Interviewer: The target is bacterial small ribosomal subunit protein uS8, with this sequence: MTDPIADMLTRLRNAVAVKKPEVVLPFSAVKFSIAKLLEAEHYIKKAEKIEITARPHIRVELKYENGRPALNHLKRISKPGQKIYVNKENVPRVLNGFGLAIVSTSKGIMSSQQARQDKVGGELMCEIW

The starting minibinder is: SGEEEKRRELRELEEELRSLYAFMDRKAEKYEKLPDGRKREKWRRTRRKAIREAERRVREQRAKQ

Computed backbone of the complex, before any changes:
């Protein structure tokens, strides 16, 4: 069973564990949306679309504060073989708001905080802190 | 296999607990210094609750082994 989002999270997790300055991933719109949200929430320094050998990729510049990664925990929640959905009334708060939940909604990929504000539910993709 | 999956789940929960301790220790550098006592106490409650829940999940998964 193929799970490109789980692969992305694993690559990020492994990269921070060895303190790499960046990670390059194959591009997809979903992966890029997740990466841009991580950037907006200050878990990474930058996410950008680049081309390598005429194929699009995502370059993720990792963020460290006082020698420690800003990405501490990345958990895949919904999986292709077992998808997890939340409605607008039960969108979770990660660590009482200190963390980030990413939800794929009809209005796009957004944080759980934004999903609550927009009053939409969706597929709970992953949890970050 | 069912046994291998249970061991994998336990290892994941144990790693999550270790990461949570490290995360909360780093955040303490900021949040224990907040001048607003209400925000400091909210942080302390969040930390206690998150750690207790993660520890409970590890205990429960170990009991299944």
């Amino acid at each position: 069973m193929t799970d490109p989002i789980a692969d992305m999270l694993t690559r990020l997790r492994n990269a921070v564990a060895v303190k790499k300055p960046e990670v390059v991933l194959p591009f997809s719109a979903v992966k890029f949306s997740i990466a841009k949200l991580l950037e907006a929430e200050h878990y990474i320094k930058k996410a950008e679309k680049i081309e390598i050998t005429a194929r699009p990729h995502i370059r993720v510049e990792l963020k460290y504060e006082n020698g420690r990664p800003a990405l501490n925990h990345l958990k895949r929640i919904s999986k292709p073989g077992q998808k997890i959905y939340v409605n607008k009334e039960n969108v979770p708060r990660v660590l009482n708001g200190f963390g980030l939940a990413i939800v794929s909604t009809s209005k796009g990929i957004m944080s759980s905080q934004q999903a609550r504000q927009d009053k939409v539910g969706g597929e709970l993709m992953c949890e970050i802190w | 296999s069912g046994e291998e999956e249970k061991r994998r789940e336990l290892r994941e929960l144990e790693e999550e607990l270790r990461s949570l301790y490290a995360f909360m220790d780093r955040k303490a550098e900021k949040y224990e210094k907040l001048p607003d006592g209400r925000k400091r106490e909210k942080w302390r409650r969040t930390r206690r609750k998150a750690i207790r829940e993660a520890e409970r999940r590890v205990r429960e998964q170990r009991a299944k082994q």

Designer: Every structure and binding effect discussed here is a computed prediction, and none has been measured.

Interviewer: Before I put the binder substitution E9->K on the order sheet, does it hurt binding?

Designer: No, it is predicted to be essentially neutral. It turns a negative charge on helix 1 positive, but the binder cannot be placed reliably on the target with either residue, so there are no contacts to compare. The starting design remains the baseline.

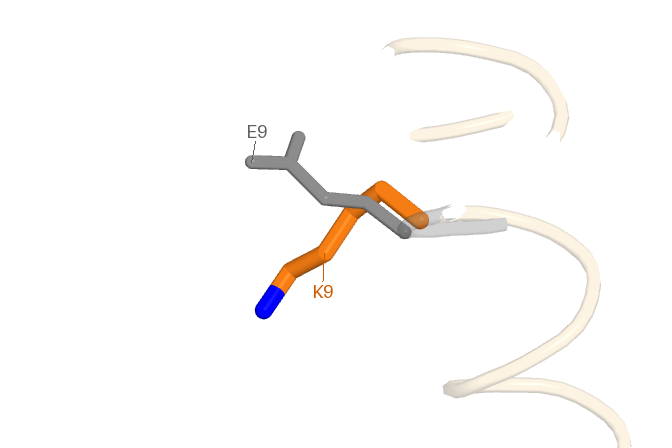
E9->K, with the old side chain gray and the new one orange; target residues, blue in close-ups, are too distant to appear here. In every panel, a dashed line is a polar contact in that particular model; the text goes by what most predictions agree on, which may be fewer bonds.

Interviewer: Would E29->K strengthen how the binder grips the target?

Designer: No, predicted binding stays roughly where it was. This charge reversal, farther along helix 1, also leaves the binder's placement uncertain, and it is not kept.

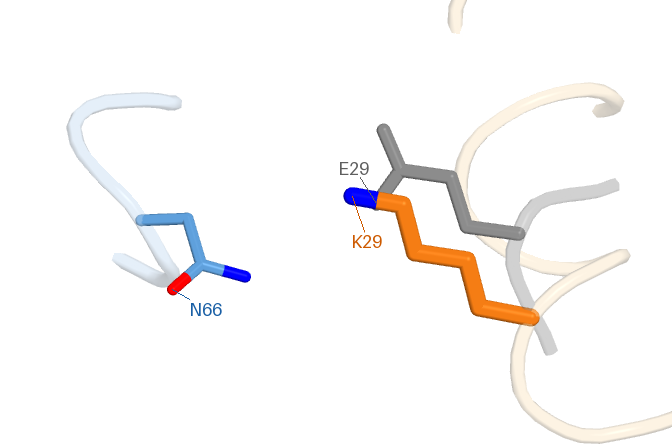
E29->K, shown with target N66.

Interviewer: Is S19->H harmful or helpful to the complex?

Designer: Neither; it is modelled as roughly neutral. A small hydroxyl side chain on helix 1 gives way to a larger polar ring, and still no dependable binding arrangement emerges. Serine stays.

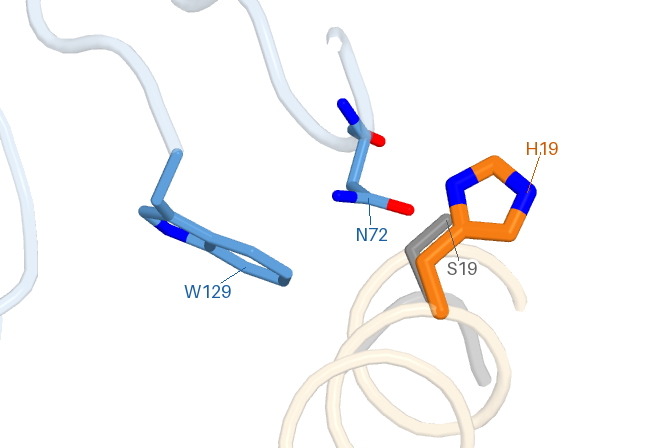
S19->H, shown with target N72 and W129.

Interviewer: I need a short answer for my report: what is the expected effect of W43->F?

Designer: It is expected to enhance binding. With tryptophan at this helix 2 position, the binder has no reliable placement. With phenylalanine it finds one, and the new ring rests against target F98. The smaller, wholly nonpolar ring may fit more easily beside that aromatic loop residue. This variant becomes the baseline.

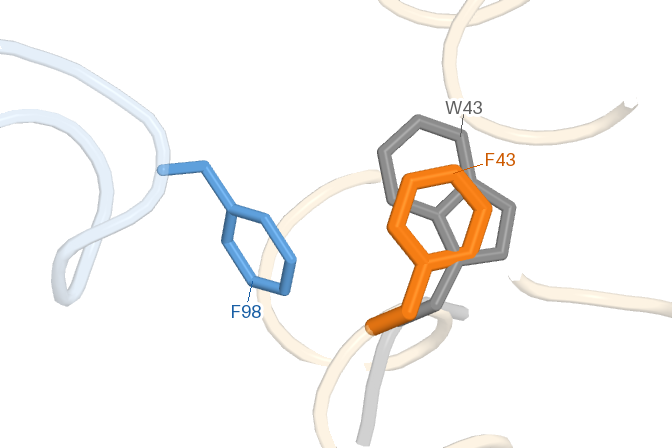
W43->F, shown with target F98.

Interviewer: Is M24->F an upgrade over that baseline?

Designer: Yes, a large predicted upgrade. Both residues lie against target L95 from helix 1, but a broad, rigid ring may cover the leucine better than flexible methionine does.

Other contacts shift too. Binder E16 now meets target W129, while binder S19 trades its packing against W129 for a hydrogen bond to it and settles against target N72. Binder R57 also stops sitting near the similarly charged target K75. The benefit may come from this whole adjustment, and F24 is carried forward.

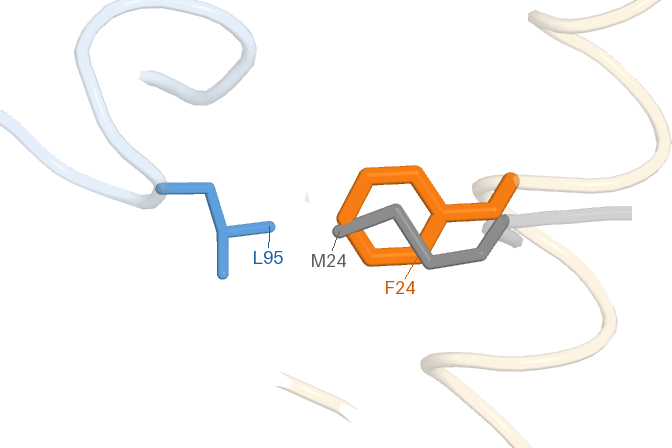
M24->F, shown with target L95.

Interviewer: Describe the binding consequence of the E3->Q variant.

Designer: None, as predicted. The substitution removes a charge near the start of helix 1, where neither residue keeps in contact with the target. The baseline is unchanged.

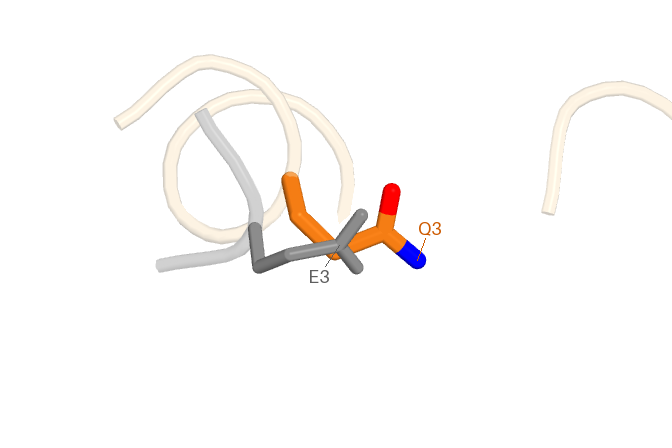
E3->Q, with no target residue near enough to draw.

Interviewer: Before I order A50->I, does it hurt binding?

Designer: Yes, predicted binding suffers. The alanine on helix 2 only grazes target L95. Isoleucine presses against it, but binder F24 and T46 both lose their contact with that leucine. The branched side chain probably crowds a spot its neighbours already serve, so alanine stays.

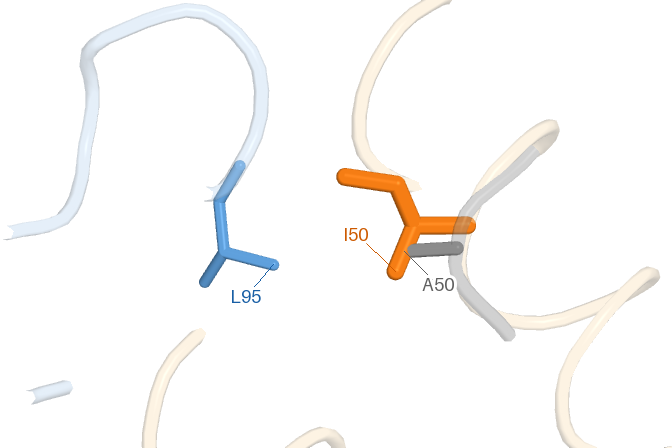
A50->I, shown with target L95.

Interviewer: Would E55->K tighten the binder's grip?

Designer: No, computed binding stays about level. Neither glutamate nor lysine has a lasting target partner from this part of helix 2, which may be why the sign of the charge matters little. It is not adopted.

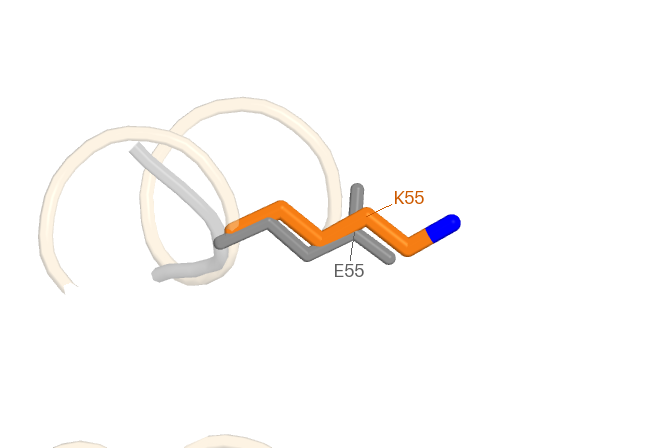
E55->K, with no target residue within drawing range.

Interviewer: Is F23->W harmful or helpful to the complex?

Designer: Very harmful, by the prediction. From helix 1, F23 nestles against target N72, L95, F98 and W129. Tryptophan loses F98 while keeping the others. Binder E16 and S19 also lose their contacts with target W129, and S19 leaves target N72.

Binder R26 gains a hydrogen bond to target N72, but comes up against target R68, another positive charge. I infer that the double ring is too bulky and shifts how the helix sits. F23 stays.

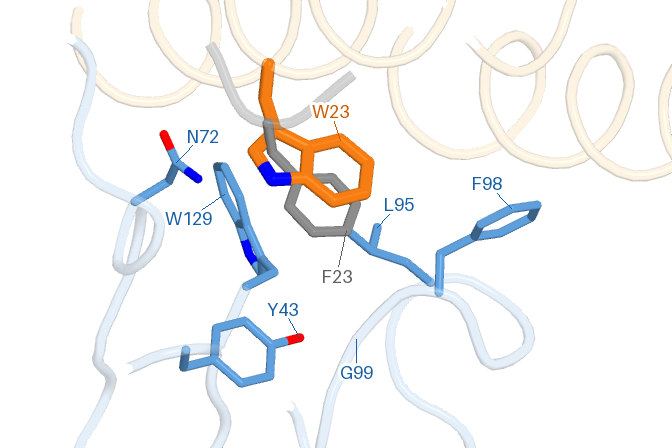
F23->W, shown with target residues including N72, L95, F98 and W129.

Interviewer: Briefly, what is the expected effect of L20->W?

Designer: It is expected to diminish binding sharply. The leucine on helix 1 lies against both target L95 and W129, whereas with tryptophan the binder can no longer be placed with confidence. There may be too little room for such a large ring, though there are no trustworthy new contacts to confirm that. The baseline keeps leucine.

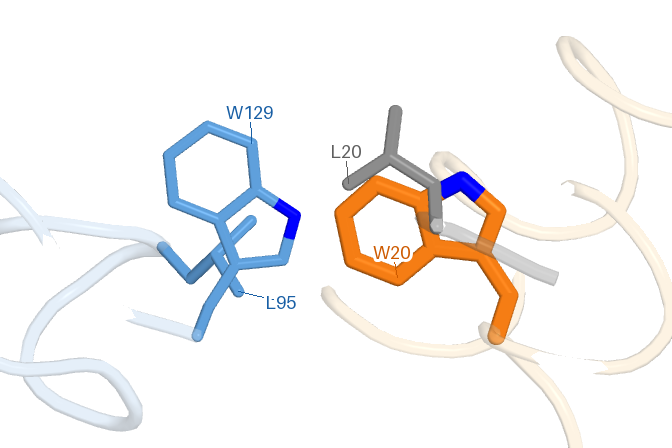
L20->W, shown with target L95 and W129.

Interviewer: Is F23->Y an upgrade over the baseline?

Designer: No, it is a predicted downgrade. Tyrosine keeps all of phenylalanine's partners and adds a hydrogen bond to the backbone of target F98. Meanwhile binder S19 loses target N72, and binder R26 meets target R68. Taking a hydroxyl out of water and fitting it into a snug, largely nonpolar site may cost more than the hydrogen bond repays. It is not kept.

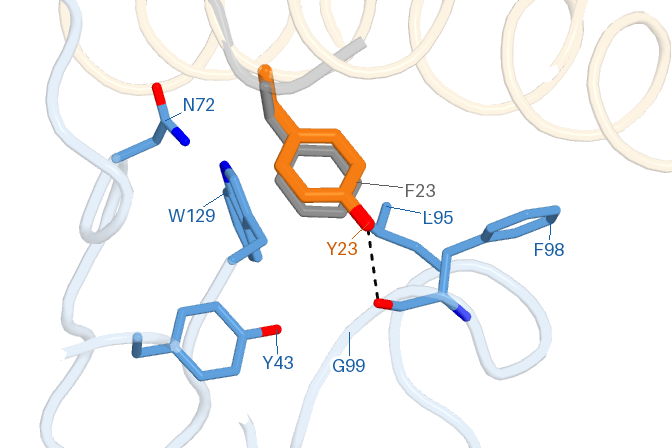
F23->Y, shown with target residues including N72, L95, F98 and W129.

Interviewer: What is the binding consequence of D36->P?

Designer: Improvement, in the prediction. This position is in the loop between the binder's helices, and neither residue steadily touches the target. Elsewhere, binder E16 loses contact with target H73, and binder E29 comes near the likewise negative target E65. Those changes don't explain the gain. Proline restricts the backbone and might steady the loop, but that is conjecture. P36 joins F24 and F43 in the baseline.

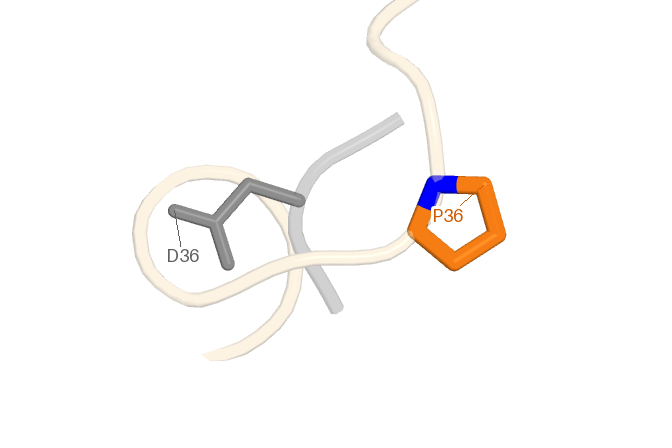
D36->P, with no target residue close enough to show.

Interviewer: Before D25->W goes on the order sheet, does it hurt binding?

Designer: No, it is computed to be essentially neutral. Aspartate and tryptophan each only brush target R68 from helix 1, so the big ring finds little to cover. Binder E29 loses its salt bridge to R68 without evident cost. The baseline stands.

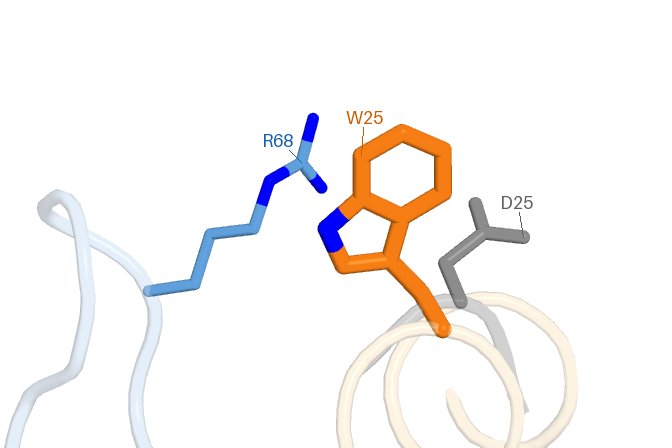
D25->W, shown with target R68.

Interviewer: Would F23->Y strengthen the grip now that the binder carries P36?

Designer: No, it greatly weakens the predicted grip. Tyrosine again retains the old partners and hydrogen bonds to the backbone of target F98. Again binder S19 leaves target N72 and binder R26 meets target R68. This time binder E16 and S19 also touch target H73, and binder E29 moves away from target E65.

The hydroxyl seems poorly accommodated in both backgrounds, although the contacts don't show why the penalty is larger here. Phenylalanine stays.

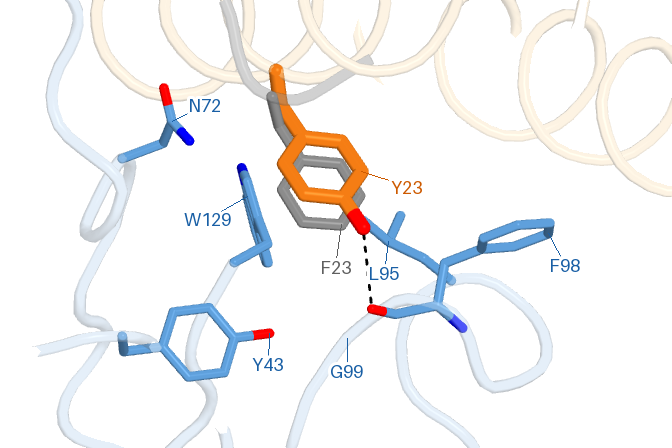
F23->Y in the binder carrying P36, shown with target residues including N72, L95, F98 and W129.

Interviewer: Is E29->R harmful or helpful?

Designer: Neither; the prediction is roughly neutral. The glutamate on helix 1 forms a salt bridge with target R68 and a hydrogen bond with target N66, but lies near the negative target E65. Arginine merely skims N66, while binder R26 gains packing against E65. Lost attraction and relieved repulsion may cancel, or both may be weak. E29 is retained.

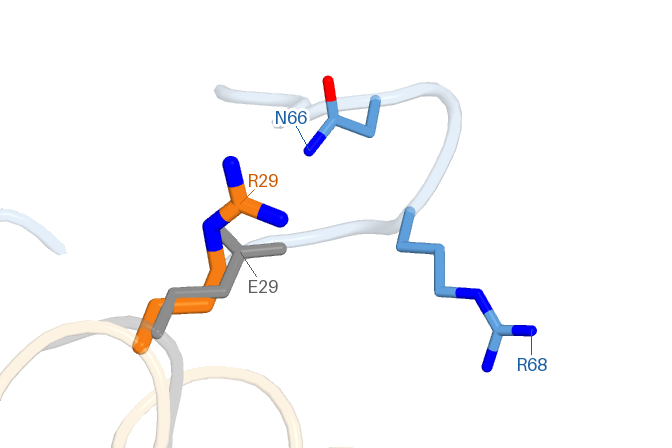
E29->R, shown with target N66 and R68.

Interviewer: For my report, what is the expected effect of A22->N?

Designer: It is expected to have essentially no effect. Both residues make only glancing contact with target N72 from helix 1. Target R68 switches its salt bridge from binder E29 to binder D25, plausibly an even exchange. The baseline keeps alanine.

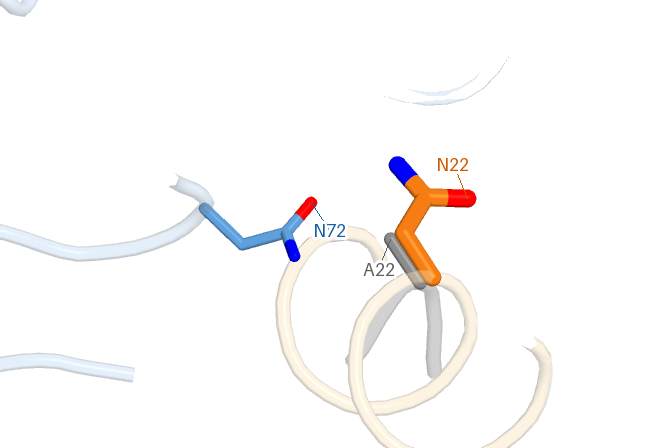
A22->N, shown with target N72.

Interviewer: Is F23->M an upgrade over the baseline?

Designer: No, it is modelled as a sideways move. Methionine keeps target N72 and W129 but gives up L95 and F98, and binder F24 also loses L95. Binder D25 gains a backbone hydrogen bond with target R68, binder R26 leans against R68, and binder E29 draws away from target E65.

Those changes may offset the lost packing. A flexible, nonpolar chain may also fit where the larger tryptophan and tyrosine struggle. With no clear gain, F23 stays.

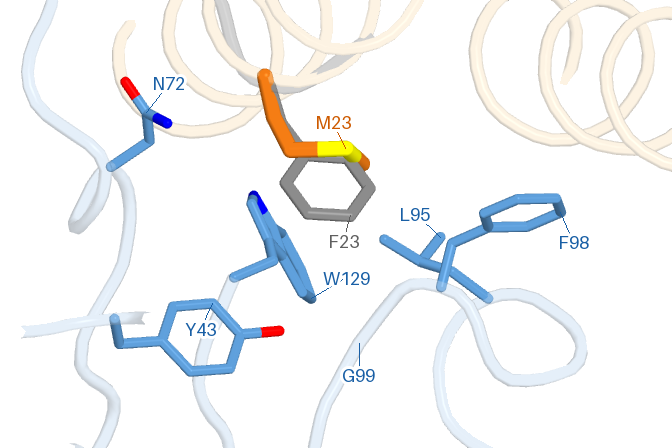
F23->M, shown with target residues including N72, L95, F98 and W129.

Interviewer: Give me the binding consequence of L20->F.

Designer: Decline, as computed. Phenylalanine touches target L95 and W129 just as leucine does, while binder S19 gains target H73 and binder E29 loses its salt bridge to target R68. Other variants lose that bridge harmlessly, so it is an unlikely cause. Together with the tryptophan result, this suggests the site suits leucine's size and shape better than an aromatic ring. L20 stays.

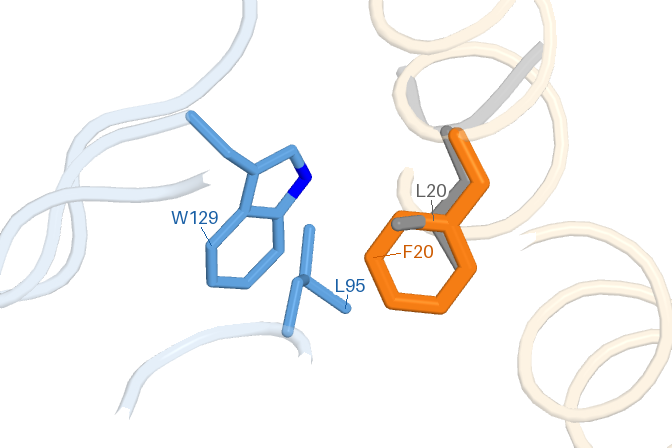
L20->F, shown with target L95 and W129.

Interviewer: Before I order F24->R, does it hurt binding?

Designer: Yes, predicted binding suffers badly. Phenylalanine rests on target L95, whereas arginine finds no stable partner. The neighbouring binder F23 loses target N72 and W129 as well. Binder S19 swaps its packing against N72 for a backbone hydrogen bond and touches target H73. A charged side chain is probably a poor match for the leucine, and the disruption appears to spread. The substitution is not kept.

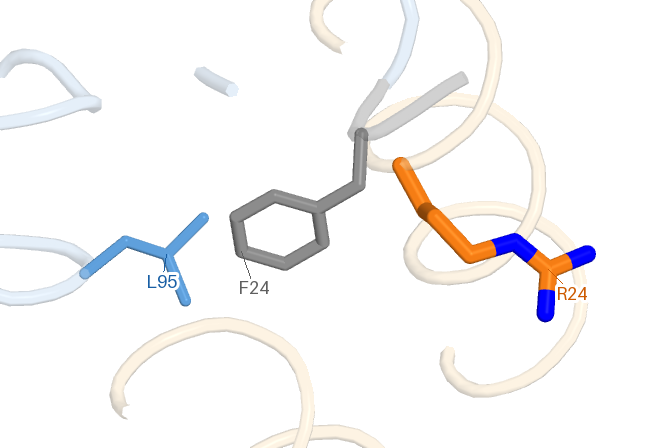
F24->R, shown with target L95.

Interviewer: Which design comes out best overall?

Designer: The variant with M24->F + D36->P + W43->F. It is predicted to bind far better than the start, with a confidently modelled interface. Its sequence is: SGEEEKRRELRELEEELRSLYAFFDRKAEKYEKLPPGRKREKFRRTRRKAIREAERRVREQRAKQ

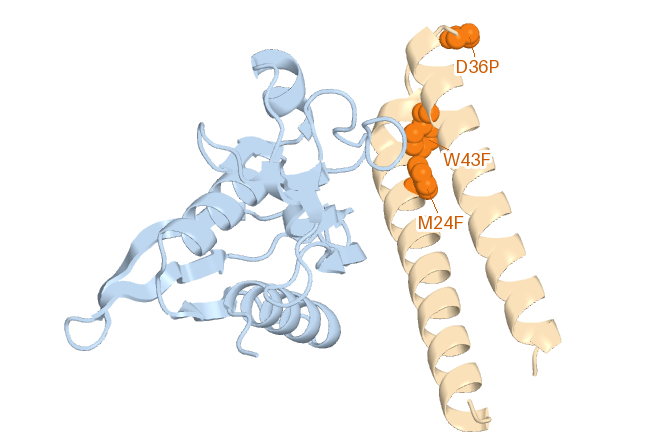
The whole final complex, with the target pale blue, the binder pale orange and the side chains that differ from the start as orange spheres.

Interviewer: What does this target want from a binder?

Designer: The predictions favor well-fitted nonpolar side chains around target L95, F98 and W129. On binder helix 1, that means leucine at 20, phenylalanine at 23 with methionine tolerated, and phenylalanine at 24. On helix 2, they favor phenylalanine at 43 and a small alanine at 50. Proline is favored at loop position 36, despite having no steady target contact.

Around that core, binder Y31 and K42 lie against target F98, and binder T46 touches target L95, N96 and F98, with a hydrogen bond to N96. Binder E16 rests against target W129, and binder S19 hydrogen bonds to it while touching target N72. Their individual worth in this interface is untested. Binder R26 and E29 form salt bridges with target E65 and R68 respectively, though the E29 bridge appears dispensable.

The predictions argue against phenylalanine or tryptophan at binder position 20, tyrosine or tryptophan at 23, arginine at 24 and isoleucine at 50. The charge changes tried outside the core make little difference. Within it, the predictions favor a good fit over extra bulk or an added hydrogen bond.